Substitutions in a minibinder against RadC

The starting design is a 63-residue, three-helix minibinder set against a largely helical patch of the DNA repair protein RadC from Macrococcus bovicus. All complexes here are computer models, so every structure and binding outcome is a prediction rather than a measurement.

Target: MKMKQNNLWKLLSKSGQEVTKHLSIHEILDLHFINSHKKLTPNDKKKLLTIAEDFIAYNRTDEIDRIKSPTDVSDLMMPELRGKSQEELHMLCLNTKNQVIHREMVFKGSLNASIVHPREIFRITLRYATVNIIIVHNHPSGDPTPSQEDIEATNRLINCRTLFGIEVLDHVVIGNGDYVSIREKGRWKCL

Starting binder: MTREELLADAIAFTKEFADELRALPPEERDEVDDKMLAVADFAYEKLLQGRPSTYEEVMEMMQ

In silico complex, binder last:
């Protein structure tokens, strides 16, 4: 999750701060901006170029949220989802290295098979070069035990795999400090 | 579920999806929907032959 405001501009000279104070981190680290802006001092440019190089290298490293197990999904999503008053269904879009490249709430409310809309799921996956997805939802009760409705919704999601060739790796149910992986519980059936 | 049951379920799902796309009003349907319909028709044919579509096949059709 990226903050709406950043602290990067604070590392710069006073003139550099004035021109970057209200910019996003992506605008500040834009190489054309760094190389061409007259109010950035040579020292400002040197700092920003170094940070931009590290930022590019960082985004190509294993420090991006990589999912190796359902525990990783829980670690990522529990802080956001525990204690919420309504069920929310979230989709994690993953690349070929199982790094999370996008997260989106796809539904808010009681989960059932009828809210699984393959057209909308596929359109989301296309925006982000997605190869694999993971589905995550919470139980406001705090009990992560999957319902029959959760299982039926999972089966419909697995059919999206059959149609689109995009793997659904798991469906994780978040409770209040606990989770259940539907795949680990042996209720996962696919072609 | 047996493989035969999984195939039947996937075939029915794929047909339902294609039918829903065909039923969209023209003003609610775009080029991406047309490509998805082509994917669905392709997937339906492959499922009748006993296999799902692959990621590579689908992405090639979506270009």
């Amino acid at each position: 999750m990226k903050m709406k405001q950043n602290n990067l501009w604070k590392l710069l000279s006073k003139s550099g701060q004035e021109v970057t104070k209200h910019l996003s981190i992506h605008e500040i680290l834009d190489l054309h901006f760094i190389n061409s802006h007259k109010k950035l001092t040579p020292n400002d440019k040197k700092k920003l170029l170094t940070i931009a190089e590290d930022f590019i290298a960082y985004n190509r490293t294993d420090e991006i949220d990589r999912i190796k197990s359902p525990t990783d999904v829980s670690d990522l999503m529990m802080p956001e989802l525990r204690g919420k008053s309504q069920e929310e269904l979230h989709m994690l879009c993953l690349n070929t290295k199982n790094q999370v490249i996008h997260r989106e709430m796809v539904f808010k409310g009681s989960l059932n098979a009828s809210i699984v809309h393959p057209r909308e799921i596929f359109r989301i996956t296309l925006r982000y070069a997605t190869v694999n997805i993971i589905i995550v939802h919470n139980h406001p009760s705090g009990d992560p035990t999957p319902s029959q409705e959760d299982i039926e919704a999972t089966n419909r999601l697995i059919n999206c795999r059959t149609l689109f060739g995009i793997e659904v790796l798991d469906h994780v149910v978040i409770g209040n400090g606990d989770y259940v992986s539907i795949r680990e519980k042996g209720r996962w059936k696919c072609l | 579920m047996t493989r035969e049951e999984l195939l039947a379920d996937a075939i029915a799902f794929t047909k339902e999806f294609a039918d829903e796309l065909r039923a969209l009003p023209p003003e609610e349907r775009d080029e991406v929907d047309d490509k998805m319909l082509a994917v669905a028709d392709f997937a339906y044919e492959k499922l009748l032959q006993g296999r799902p579509s692959t990621y590579e096949e689908v992405m090639e059709m979506m270009q």

Residues numbered above 100 belong to the target, and the rest to the binder. Helix 1 runs from the target's L191 toward P118, placing F13 and F17 against P118, L163 and their neighbors. D30 and D33, around the start of helix 2, pair with target arginines, while helix 3 covers F122, L126 and I166. Each trial is compared with the reference, the best design up to that point.

Trial 1 makes V32->E/V58->W, and predicted affinity falls. E32 adds a salt bridge to R123, and W58 hydrogen-bonds to the backbone of F164. However, position 58 gives up F122, M59 loses F122 and L126, and L47 loses T162. The bulky indole may be disturbing hydrophobic packing that is worth more than the new polar bonds.

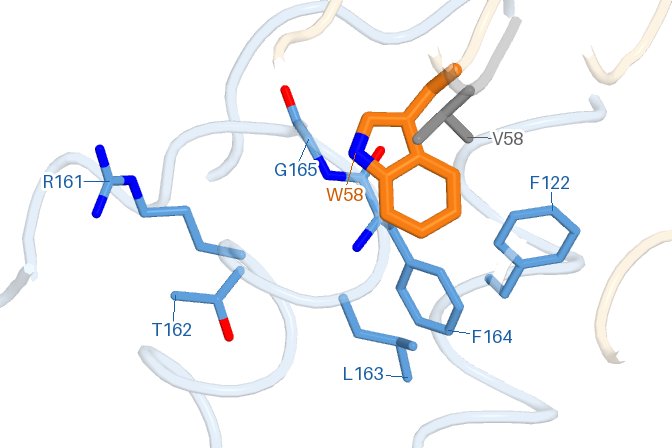
V58->W near target F122 and F164, with the old side chain in gray, the new one in orange and target residues in blue. In every panel, a dashed line is a polar contact in that particular model; the discussion ignores those that don't recur across predictions.

Trial 2, T14->N/S53->T, ranks higher and becomes the reference. Both original residues only graze the target. Now N14 in helix 1 hydrogen-bonds to T162 and rests against L163, while T53, in the loop before helix 3, bonds to the T162 backbone. Satisfying these polar groups with little added bulk plausibly helps, though the two substitutions cannot be separated.

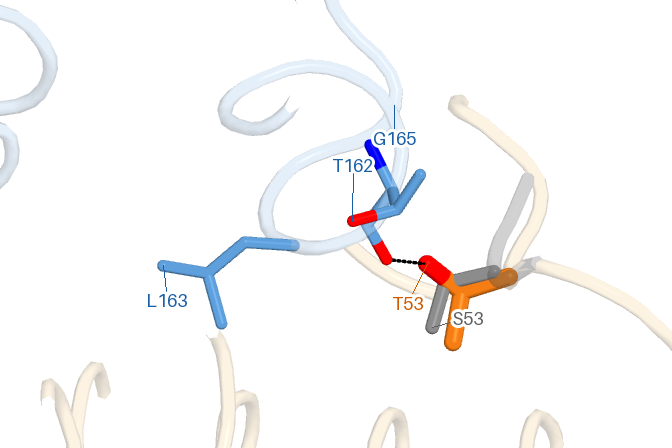
S53->T beside target T162, L163 and G165.

With L6->W/F17->D/L24->D/Y55->T, trial 3 ranks far lower. No reliable binding arrangement emerges, so there are no new contacts to interpret. The old side chains cover a lot of surface: L6 against K189 and L191, F17 against P118, R119, L163 and F164, L24 against R119, and Y55 against V131 and I166. An aspartate in F17's largely nonpolar site is one likely problem.

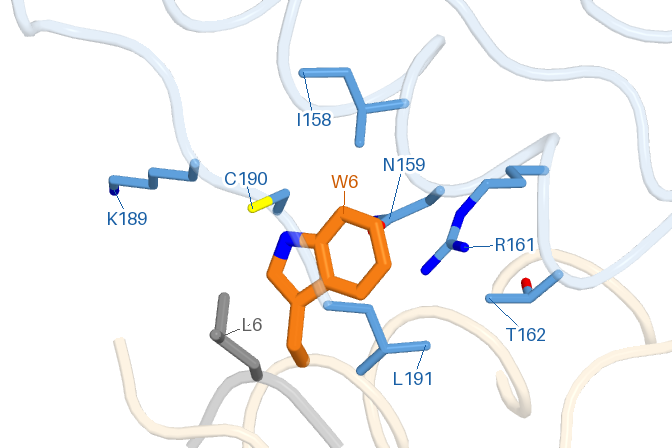
L6->W near target K189, C190 and L191.

Trial 4 brings N14->V/D33->E/L47->H/T54->Y and is predicted to bind much more weakly. V14 touches L163 and F164 but cannot supply asparagine's hydrogen bond to T162. E33 keeps only the R123 salt bridge, where the shorter aspartate also holds R119. H47 and Y54 offer little contact in return, so lost polar anchoring is a reasonable explanation.

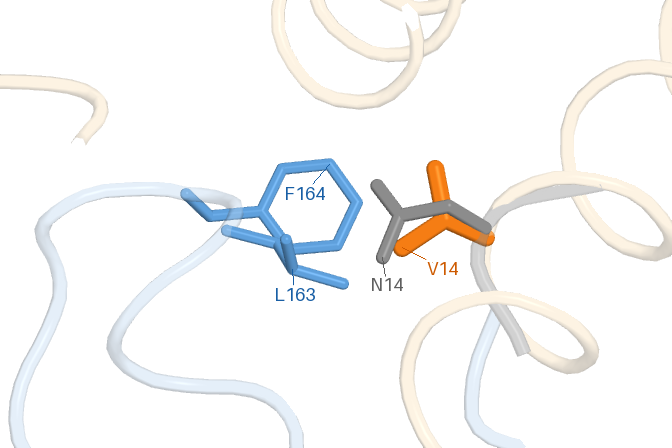
N14->V beside target L163 and F164, with the old binder overlaid on the new pose.

For R3->A/F17->R/P52->T in trial 5, predicted affinity drops sharply. The model cannot place this variant with confidence. R3 had lain against L191, and P52 had only brushed the target. As in trial 3, a charged residue replaces F17, which suggests the site needs a hydrophobic side chain, although neither trial isolates it.

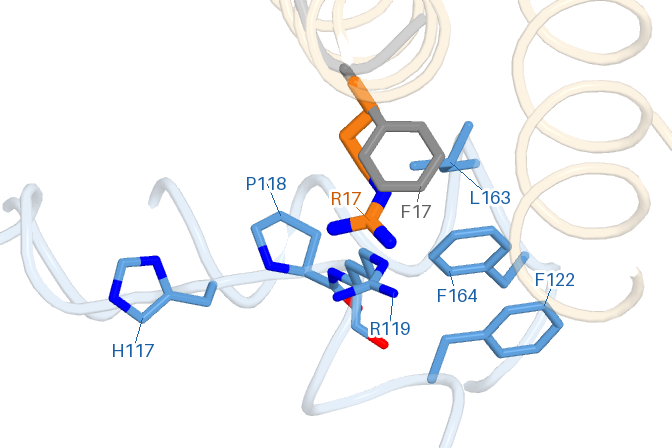
F17->R among target P118, R119, L163 and F164, with the variant overlaid on the earlier design's pose.

Trial 6 is E28->Y/A43->L, which scores far below the reference. Y28 makes a backbone hydrogen bond to R119, and L43 in helix 2 meets L163 just as alanine does. Elsewhere, N14 and T53 both lose their bonds to T162, and M59 leaves F122. Perhaps leucine is too large here and pushes the neighboring residues away.

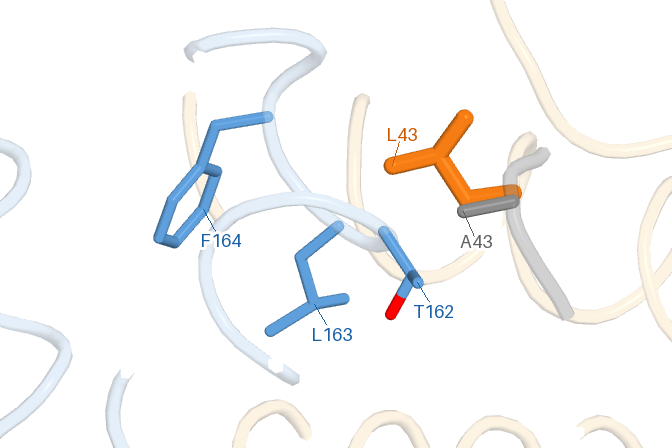
A43->L beside target T162, L163 and F164.

In trial 7, L7->W/V58->T ranks lower. W7 takes over leucine's contact with L191. T58 bonds to the F164 backbone but lets go of F122, the same exchange W58 makes. T53 also loses its bond to T162, and M1 and R3 lose their target contacts. Threonine is about the size of valine, so its polarity may be what suits this aromatic patch poorly.

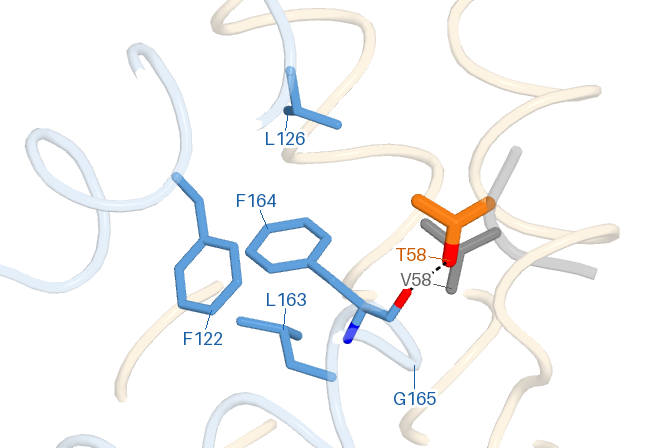
V58->T near target F122 and F164.

Trial 8 combines L6->A/L7->W/A38->P/P52->L, and predicted affinity rises, making this the reference. L52 settles against R161 and T162, where proline made only glancing contact, and T53 gains a backbone hydrogen bond to R161. A6 keeps K189 but releases L191, which W7 still covers, and D9 gains a salt bridge to K189. P38 has no lasting target contact. The closer loop fit may outweigh the losses, which include the E16 salt bridge to R156. Since W7 also appears in trial 7, it evidently does not ensure a gain.

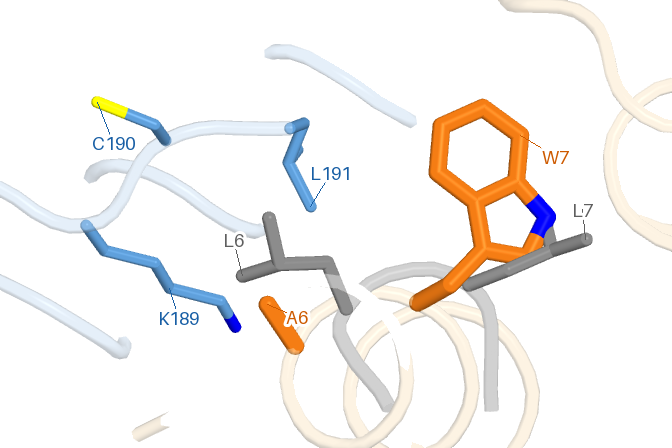
L6->A/L7->W beside target K189, C190 and L191.

A6->I/F13->W/M36->K, in trial 9, ranks far below the reference. Its placement on the target is too uncertain to read contacts from. In the reference, A6 sits by K189, F13 fits among P118, R156, N159, C160 and L163, and M36 lies along R119 and F122. Tryptophan could overfill the F13 pocket, and lysine would bring positive charge close to R119.

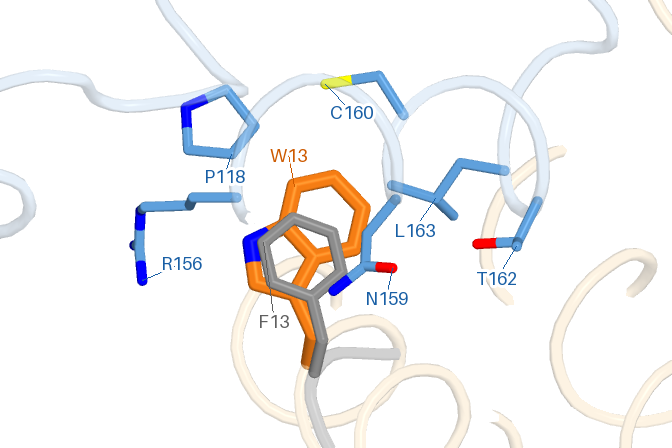
F13->W among target P118, R156, N159, C160 and L163.

Trial 10 makes F13->I/D33->S, and the variant is predicted to bind far more weakly. Of the phenylalanine's partners, I13 retains only N159. S33 is short and uncharged, so the salt bridges to R119 and R123 disappear. D9 and T53 lose hydrogen bonds too. Both a hydrophobic anchor and a charged one are weakened, and either could account for the drop.

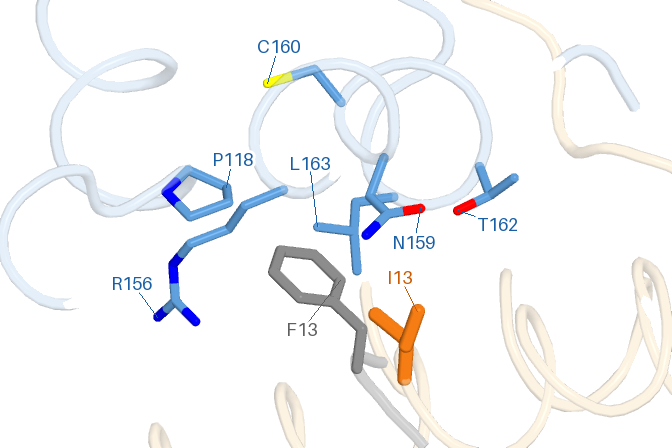
F13->I near target P118, N159, C160 and L163.

Trial 11, with E16->W/F42->R/M59->Q, scores above the reference and replaces it. E16 had only a faint contact with R156, whereas W16 lies against both R156 and P118, surfaces that suit a flat aromatic ring. Position 42 has no consistent target contact before or after, Q59 loosens the contact with L126, and M36 gains F164. W16 is the most visible explanation, but it is not tested alone.

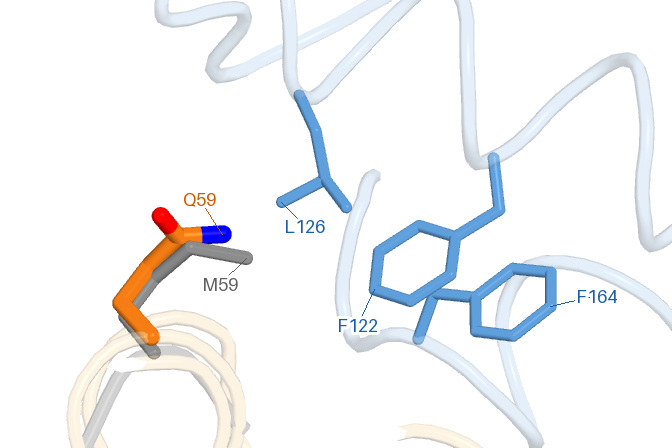
M59->Q near target F122, L126 and F164.

Predicted affinity falls steeply with A10->V/F13->A/M36->L in trial 12. V10 makes firmer contact with N159 and L191, but A13 reaches only N159, leaving the ring's pocket largely empty. Branched L36 keeps F122 while losing R119 and F164, which the longer methionine spans. D9 also loses its bond to N159. The added contacts apparently cannot make up for this.

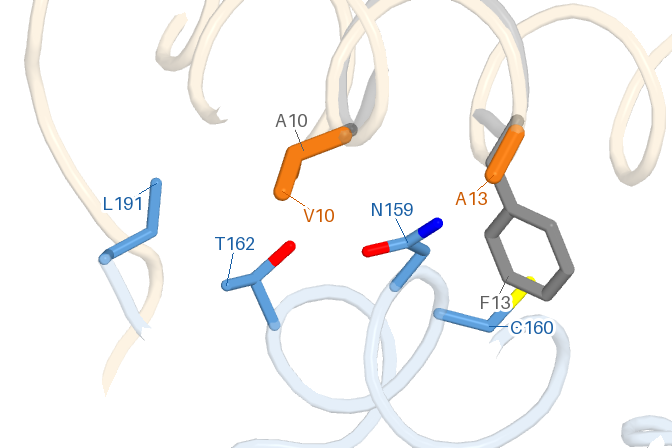
F13->A/A10->V near target N159, C160, T162 and L191, with the old binder overlaid on the new pose.

Trial 13 introduces L47->Y/T53->H/V58->M and ranks much lower. M58 preserves valine's contacts with F122 and F164, but Y47 only skims T162, and H53 lacks the backbone bond to R161. In helix 1, F13 loses R156 and C160, and W16 loses R156. Larger side chains around the loop may shift the whole binder.

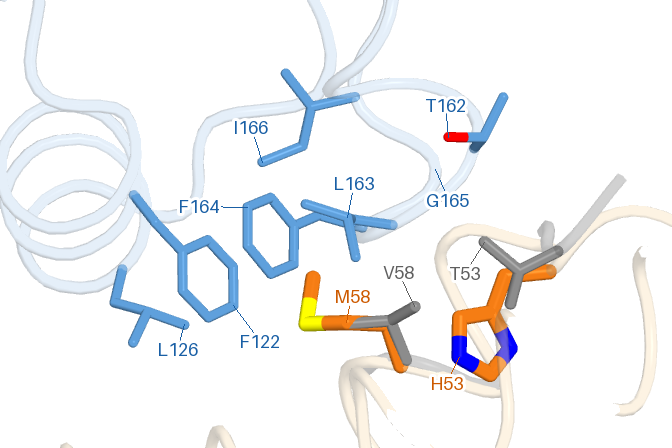
V58->M/T53->H near target F122, T162, F164 and G165.

In trial 14, R3->I/W16->M/L52->F/Q59->L is predicted to bind more weakly. I3 lacks arginine's hydrogen bond to the L191 backbone, and M16 gives up P118 and scarcely reaches R156. F52 adds L191 to leucine's contacts, while L59 stays as marginal as glutamine. Although Y55 gains a bond to T130, D9 and T53 lose theirs. The result fits a useful role for W16 without proving it.

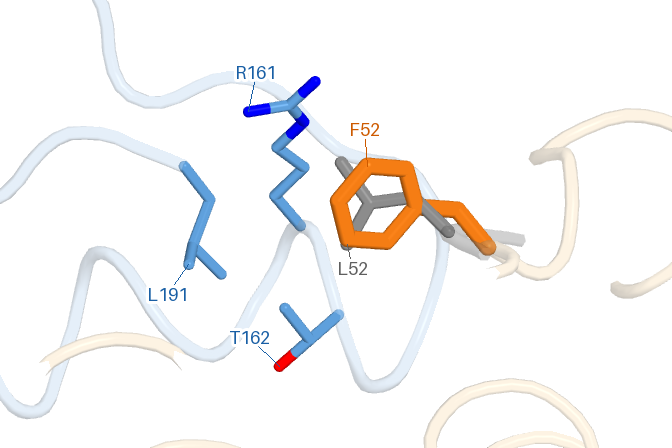
L52->F beside target R161, T162 and L191.

Trial 15 makes F13->V/V32->A/L52->I and scores far below the reference. V13 touches only N159, as isoleucine and alanine do at this position. A32 is too short for good contact with R123, and M36 and A43 lose F164 and L163 respectively. I52 keeps R161 and T162 and adds L191, but that seems little compensation for an underfilled pocket at position 13.

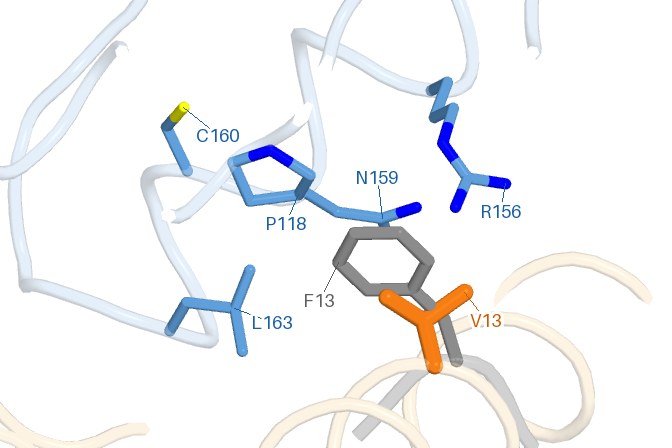
F13->V among target P118, R156, N159, C160 and L163.

The best design is therefore the one from trial 11, carrying L6->A/L7->W/T14->N/E16->W/A38->P/F42->R/P52->L/S53->T/M59->Q. It ranks far above the start, and its interface is predicted with confidence.

Final binder: MTREEAWADAIAFNKWFADELRALPPEERDEVDDKMLPVADRAYEKLLQGRLTTYEEVQEMMQ

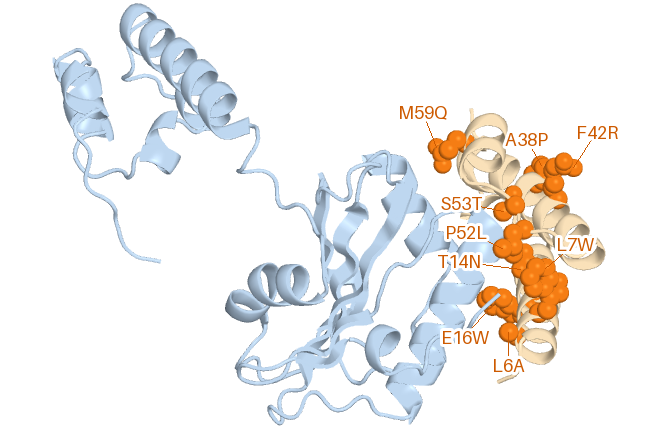
The final complex, with the target in pale blue, the binder in pale orange and side chains that differ from the start as orange spheres.

Against this target, the predictions favor phenylalanines at binder positions 13 and 17 to cover the surface around P118 and L163, with tryptophan at 16 extending over R156. They favor methionine at 36 and valine at 58 against F122 and F164, Y55 over V131 and I166, and aspartates at 30 and 33 facing the R119/R123 pair. Around N159, R161 and T162, the preferred arrangement has hydrogen bonds from D9, N14 and T53, with leucine at 52. All of this rests on grouped substitutions, but the models argue against resizing F13, putting charge at 17 or 36, adding bulk at 43, 47 or 53, and trading the F122 contact at 58 for a hydrogen bond.